A site made largely of β-strands asks a binder to satisfy exposed backbone groups while fitting among aromatic, polar and charged side chains. The pyrimidine/purine nucleoside phosphorylase of Cellvibrio japonicus posed that problem for a 115-residue nanobody. All structures and binding effects here were predicted, and experiments might show otherwise.

Target sequence: MFKVNEYFDGAVKSIAFQTETLPATVGVMAKGSYEFGTSQKEYMTVVSGSLTVVLPGSDKAETFTQGQTFIVEANQRFNVTADVESSYLCCYE

Starting nanobody: QLQLVESGGGLVQAGGSMRLSCAASRNIYVMGVGWHRQAPGKQRELVAKIFLERTKYADSVKGRFTISRDNTKNTVYLQMNSLKVEDTAVYYCAASEPHRIYSYWGQGTQVTVSS

Folding the sequences together gives this model.
Amino acid sequence: MFKVNEYFDGAVKSIAFQTETLPATVGVMAKGSYEFGTSQKEYMTVVSGSLTVVLPGSDKAETFTQGQTFIVEANQRFNVTADVESSYLCCYE
Amino acid sequence: QLQLVESGGGLVQAGGSMRLSCAASRNIYVMGVGWHRQAPGKQRELVAKIFLERTKYADSVKGRFTISRDNTKNTVYLQMNSLKVEDTAVYYCAASEPHRIYSYWGQGTQVTVSS
């Protein structure tokens, strides 16, 4: 039975599942800004919408749209802004 | 809140085996769980981790240690075989939700490997 993970008072929700390779979450974000952390390396692919991210060690925002992937190493914190209601696939390594 | 309690540590001779347990106070299937260790004078290091069906190991323990879990008991295990003196450390269990740093830590269990 799949379980829904909730973050930021329900503004972000995800479901964990095992792909053929890496474990993953598929999720949705309401328009807004969020501070994420990582315990594992994360490969974030935008499925729909637009995510603007200030990656660890960077002072510049980068914007990712459908089909684009950004990578965050384990044990980091970073900020994500969903510019519009957005969905994503995150793979963990 | 989530509580993690390690058990199973102790004294063991080199070449021996030991199994550590990390009991969680609730279901942790959708969380990433890692065993970490800290030897005297060293930084804490990740030894093994499990998320869903994927496991990963530090090079220093590959082939000797196996992480596993029993979701019916909310427990994650670390089976340690062919133990070496350099495996002596305090072992910590840690867990996180996706998109979080490790936020839940146990108190640690001492493993001492004598020659």

Residues are numbered sequentially along each chain, without an antibody numbering scheme. At the start, the binder's CDR2 lay against target A16 to Q18 and P23, while CDR3 paired its backbone with target G37 and S39. Each trial was built on, and compared with, the template, meaning the best design so far.

In trial 1, with N27W and R100W, predicted binding went down sharply. Binder N27 in CDR1 had only grazed target K3, whereas R100 in CDR3 had made the backbone hydrogen bonds to target G37 and S39. The variant could not be placed reliably on the target, so neither tryptophan could be singled out.

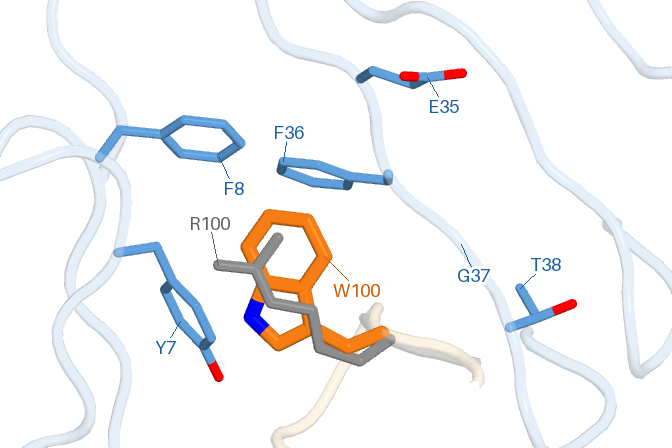
R100W is shown with the old side chain gray, the new one orange, and target residues including Y7, F8 and G37 blue. In every panel, a dashed line is a polar contact in that particular model; some don't hold up in repeat predictions, and the text doesn't count them.

For the R54Y and I101L variant in trial 2, binding was expected to be much stronger than the template's. In CDR2, arginine had hydrogen-bonded to the backbone of target T21 and touched P23, while tyrosine lay against L22, P23 and E93. In CDR3, leucine kept the contact with target R77 and exchanged G37 for N75. This trial alone could not divide the credit, and both substitutions were carried forward.

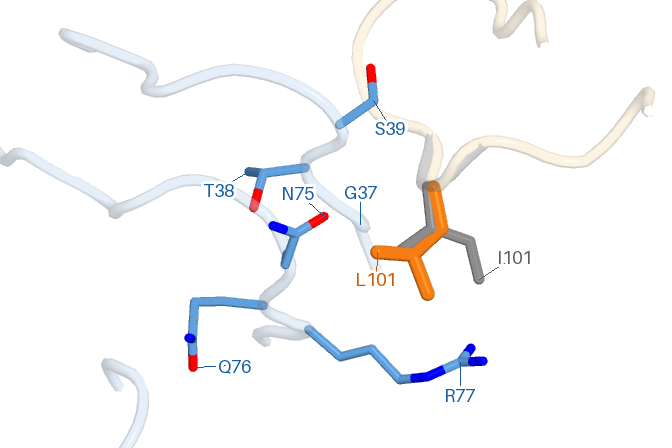
I101L is shown near target G37, N75 and R77.

Trial 3 combined P98F and R100N, which greatly worsened modelled binding. Binder P98 had rested on target T25 and Y92, and phenylalanine also reached N5, Y7 and A16. Binder N100 kept the backbone pairing, but neighboring H99 lost its contact with target Y7 and its backbone hydrogen bond to E42. The larger ring may have disturbed the loop, although its effect was not isolated.

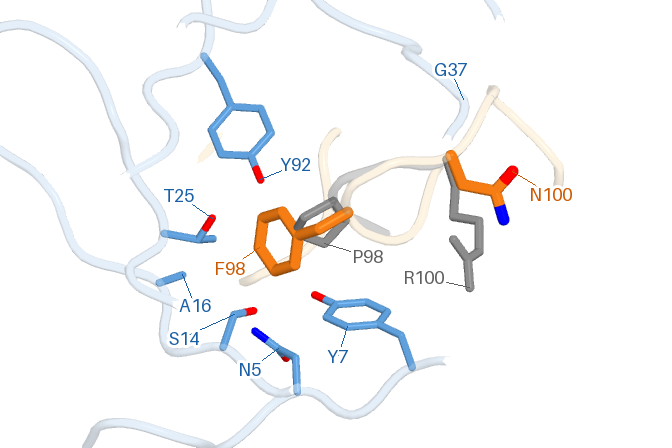
P98F and R100N are shown with target Y7, T25, G37 and Y92.

With Y102W present in trial 4, the binder's hold was predicted to tighten. Both rings sat against target S39, and binder L101 gained a contact with target G37. The broader indole perhaps helped seat this end of CDR3, and it joined the template.

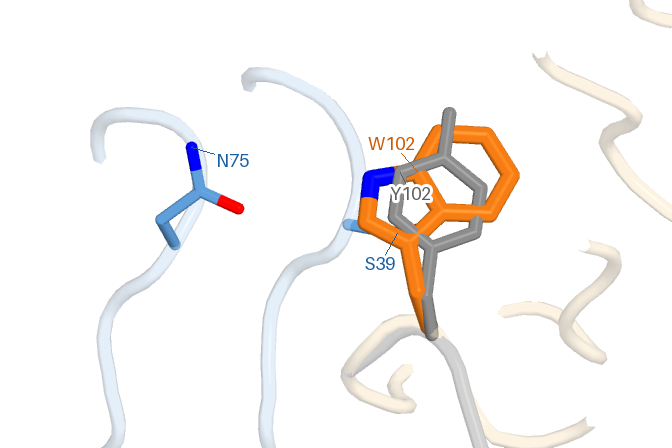
Y102W is shown beside target S39 and N75.

Trial 5 repeated P98F and R100N on the updated template, and the computed effect was again strongly detrimental. Binder F98 spread over the same surface, and H99 again lost its backbone bond to target E42. This time binder N100 also lost the bonds to target S39. Extra packing apparently could not compensate for disrupted backbone interactions.

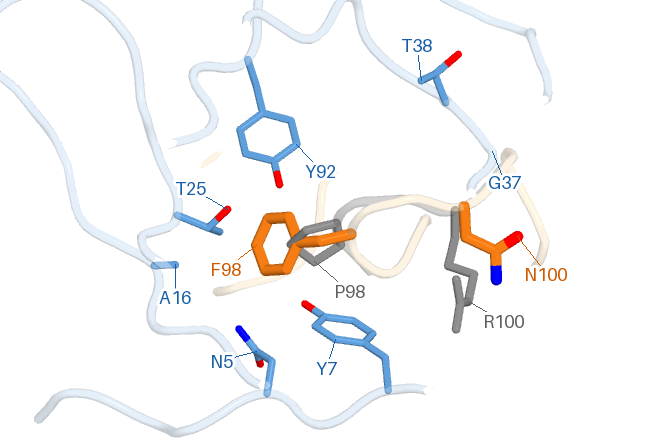
P98F and R100N are shown among target N5, Y7, T38 and Y92.

Introducing L101I in trial 6 kept predicted affinity about the same, and the template retained leucine. Isoleucine still touched target G37 and R77, giving up only N75. That this reversal mattered so little suggested that the gain in trial 2 had come mainly from binder position 54.

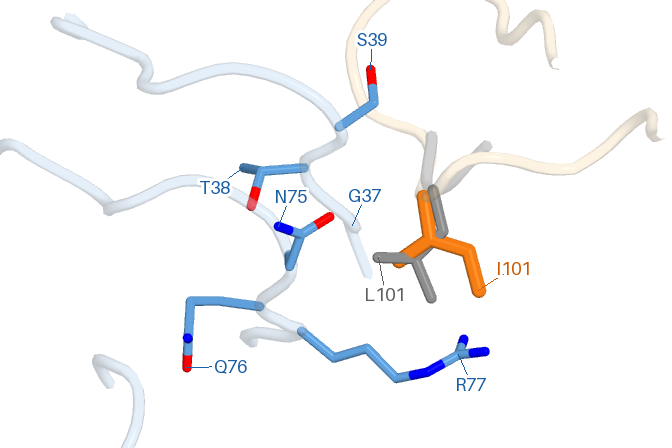
L101I is shown with target G37, N75 and R77.

With L52Y and E53T in trial 7, predicted binding went down. Binder Y52 kept leucine's contacts with target A16, F17, Q18 and P23 and added a hydrogen bond to the A16 backbone. Binder T53 hydrogen-bonded to target Q18 but lacked glutamate's packing and backbone bond there, and binder V30 slipped off target A16. New hydrogen bonds must repay the cost of shedding water, so these may have offered little in exchange.

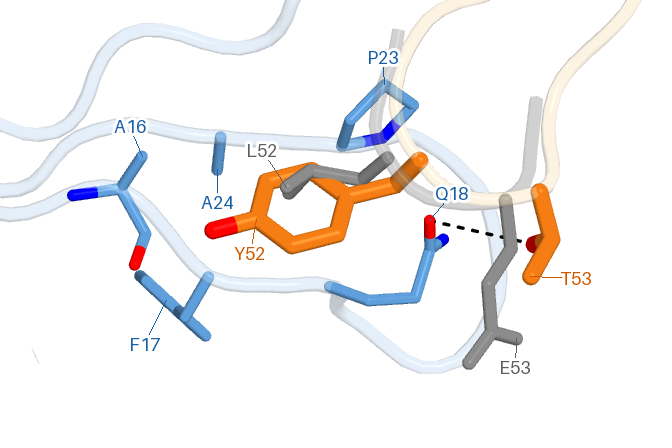
L52Y and E53T are shown against target A16, F17, Q18 and P23.

For the R100V and W102T variant in trial 8, expected binding was far weaker than the template's. Valine touched target Y7 but lost the backbone-to-backbone bond with S39, a residue that the small threonine scarcely reached. Binder K49 and F51 also stopped packing against target Q40. Either substitution could have loosened the fit along this stretch.

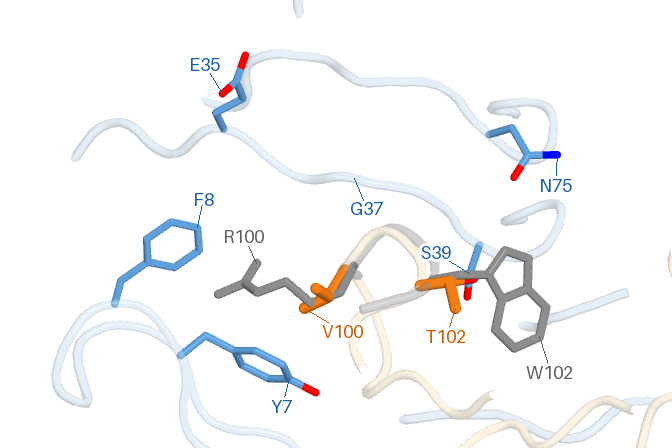
R100V and W102T are shown with target Y7, G37 and S39.

Trial 9 made the single substitution H99L, which worsened modelled binding. The histidine side chain had hydrogen-bonded to target E42, Y88 and Y92. Leucine kept the backbone pairing with target G37 and nestled among F36, M44, Y88 and Y92, but a hydrocarbon side chain cannot form hydrogen bonds. Despite its aromatic lining, this pocket seemed to prefer a polar occupant.

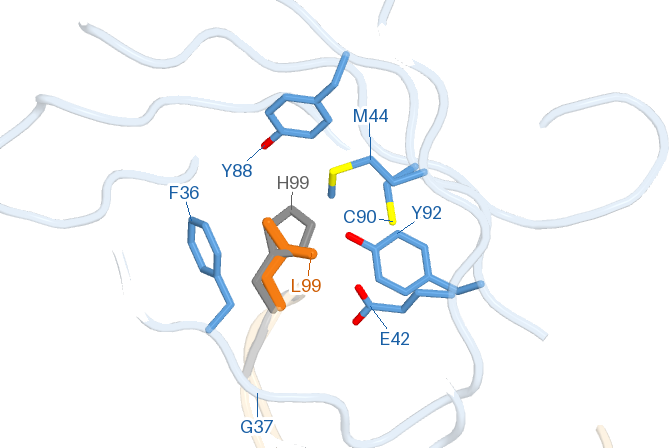
H99L is shown among target F36, E42, M44, Y88 and Y92.

With K49R and Y54W present in trial 10, the binder's hold was predicted to loosen greatly. Arginine preserved lysine's interactions with target Q40 but lost its hydrogen bond to the E93 backbone. Tryptophan stayed on target L22 and P23 while leaving E93 for Q18 and T21. Both positions thus let go of the target's last residue, although that alone may not explain so large a drop.

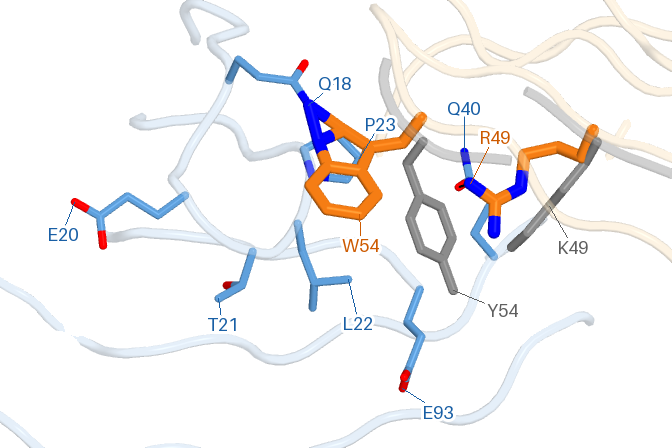
K49R and Y54W are shown with target L22, P23, Q40 and E93.

In trial 11, the computed effect of S96L and P98I was strongly detrimental. Leucine replaced serine's hydrogen bond to target S39 with packing against S39 and Q40, while binder K49 and F51 lost their own packing on that glutamine. Isoleucine kept target Y92 but traded T25 for Y7. New hydrogen bonds formed elsewhere in CDR3, yet crowding or the loss of proline's rigidity may have outweighed them.

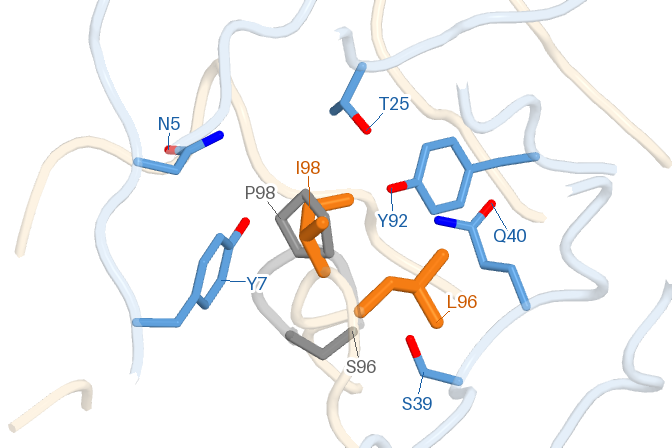
S96L and P98I are shown near target T25, S39, Q40 and Y92.

Introducing G32V and E97L in trial 12 raised predicted affinity slightly. In CDR1, valine leaned on target Q40, which glycine had hardly reached. In CDR3, leucine met target Y7, where glutamate had found no steady partner, and binder P98 and R100 also gained contacts with that tyrosine. The pair plausibly filled spare room, and both entered the template.

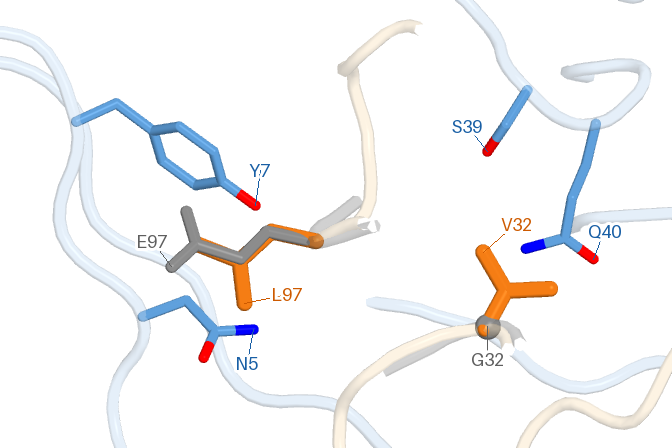
G32V and E97L are shown beside target Y7 and Q40.

With Y54G in trial 13, predicted binding stayed about level, and the template kept tyrosine. Glycine gave up the packing against target L22, P23 and E93, and binder K49 lost its bond to the target backbone, so the contacts did not explain this tolerance. One inference is that trial 2 had gained more from removing arginine than from adding a ring.

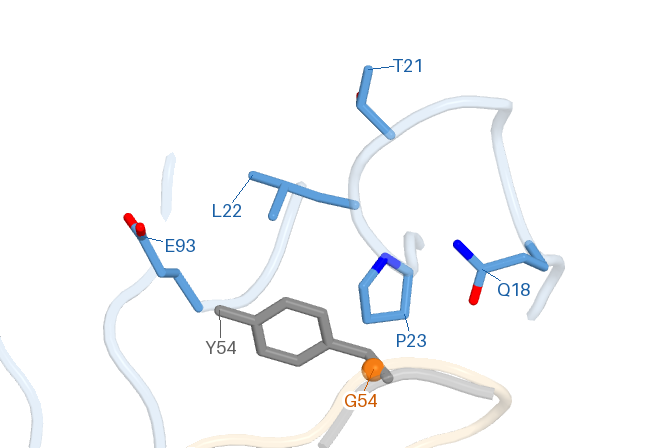
Y54G is shown with target L22, P23 and E93.

For the V30D and V32L variant in trial 14, expected binding was on par with the template's, and neither substitution was kept. Binder V30 by then only brushed the target, whereas aspartate formed a salt bridge with target K3 and a hydrogen bond to N5. Leucine reached target S39 as well as Q40. However, binder P98 and R100 lost their contacts with target Y7, so gains and losses may have cancelled.

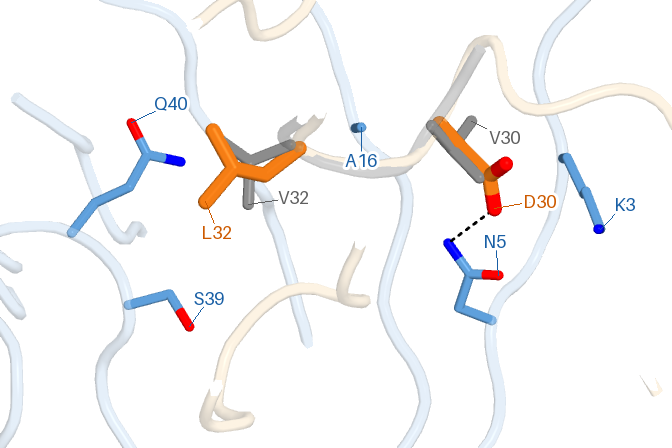
V30D and V32L are shown with target K3, N5, S39 and Q40.

The best design overall came from trial 12. It carried G32V, R54Y, E97L, I101L and Y102W, and was predicted to bind far better than the start, with a confidently modelled interface.

Final sequence: QLQLVESGGGLVQAGGSMRLSCAASRNIYVMVVGWHRQAPGKQRELVAKIFLEYTKYADSVKGRFTISRDNTKNTVYLQMNSLKVEDTAVYYCAASLPHRLWSYWGQGTQVTVSS

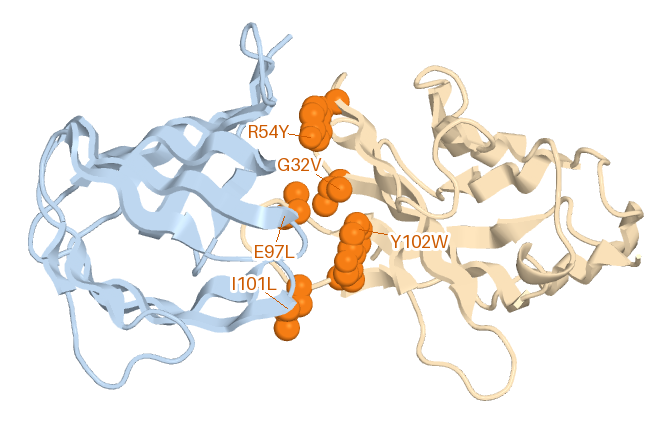
The whole final complex is shown with the target pale blue, the binder pale orange, and side chains that differ from the start as orange spheres.

The predictions favored a binder whose CDR3 backbone paired with target G37 and S39, with histidine at position 99 to hydrogen-bond to target E42, Y88 and Y92. Around that core, they preferred tryptophan at binder position 102, accepted leucine or isoleucine at 101, and slightly favored V32 together with L97. Binder position 54 tolerated tyrosine or glycine, while arginine appeared less suitable.

The favored designs also kept binder K49 and F51 against target Q40, binder L52 and E53 against target Q18, and S96, P98 and R100 in CDR3. Where these were replaced, it was always in paired substitutions, so their individual requirements remained uncertain. Above all, the predictions argued against gaining bulk or hydrophobic contact at the expense of the hydrogen bonds that CDR3 made to target S39 and the pocket around target E42.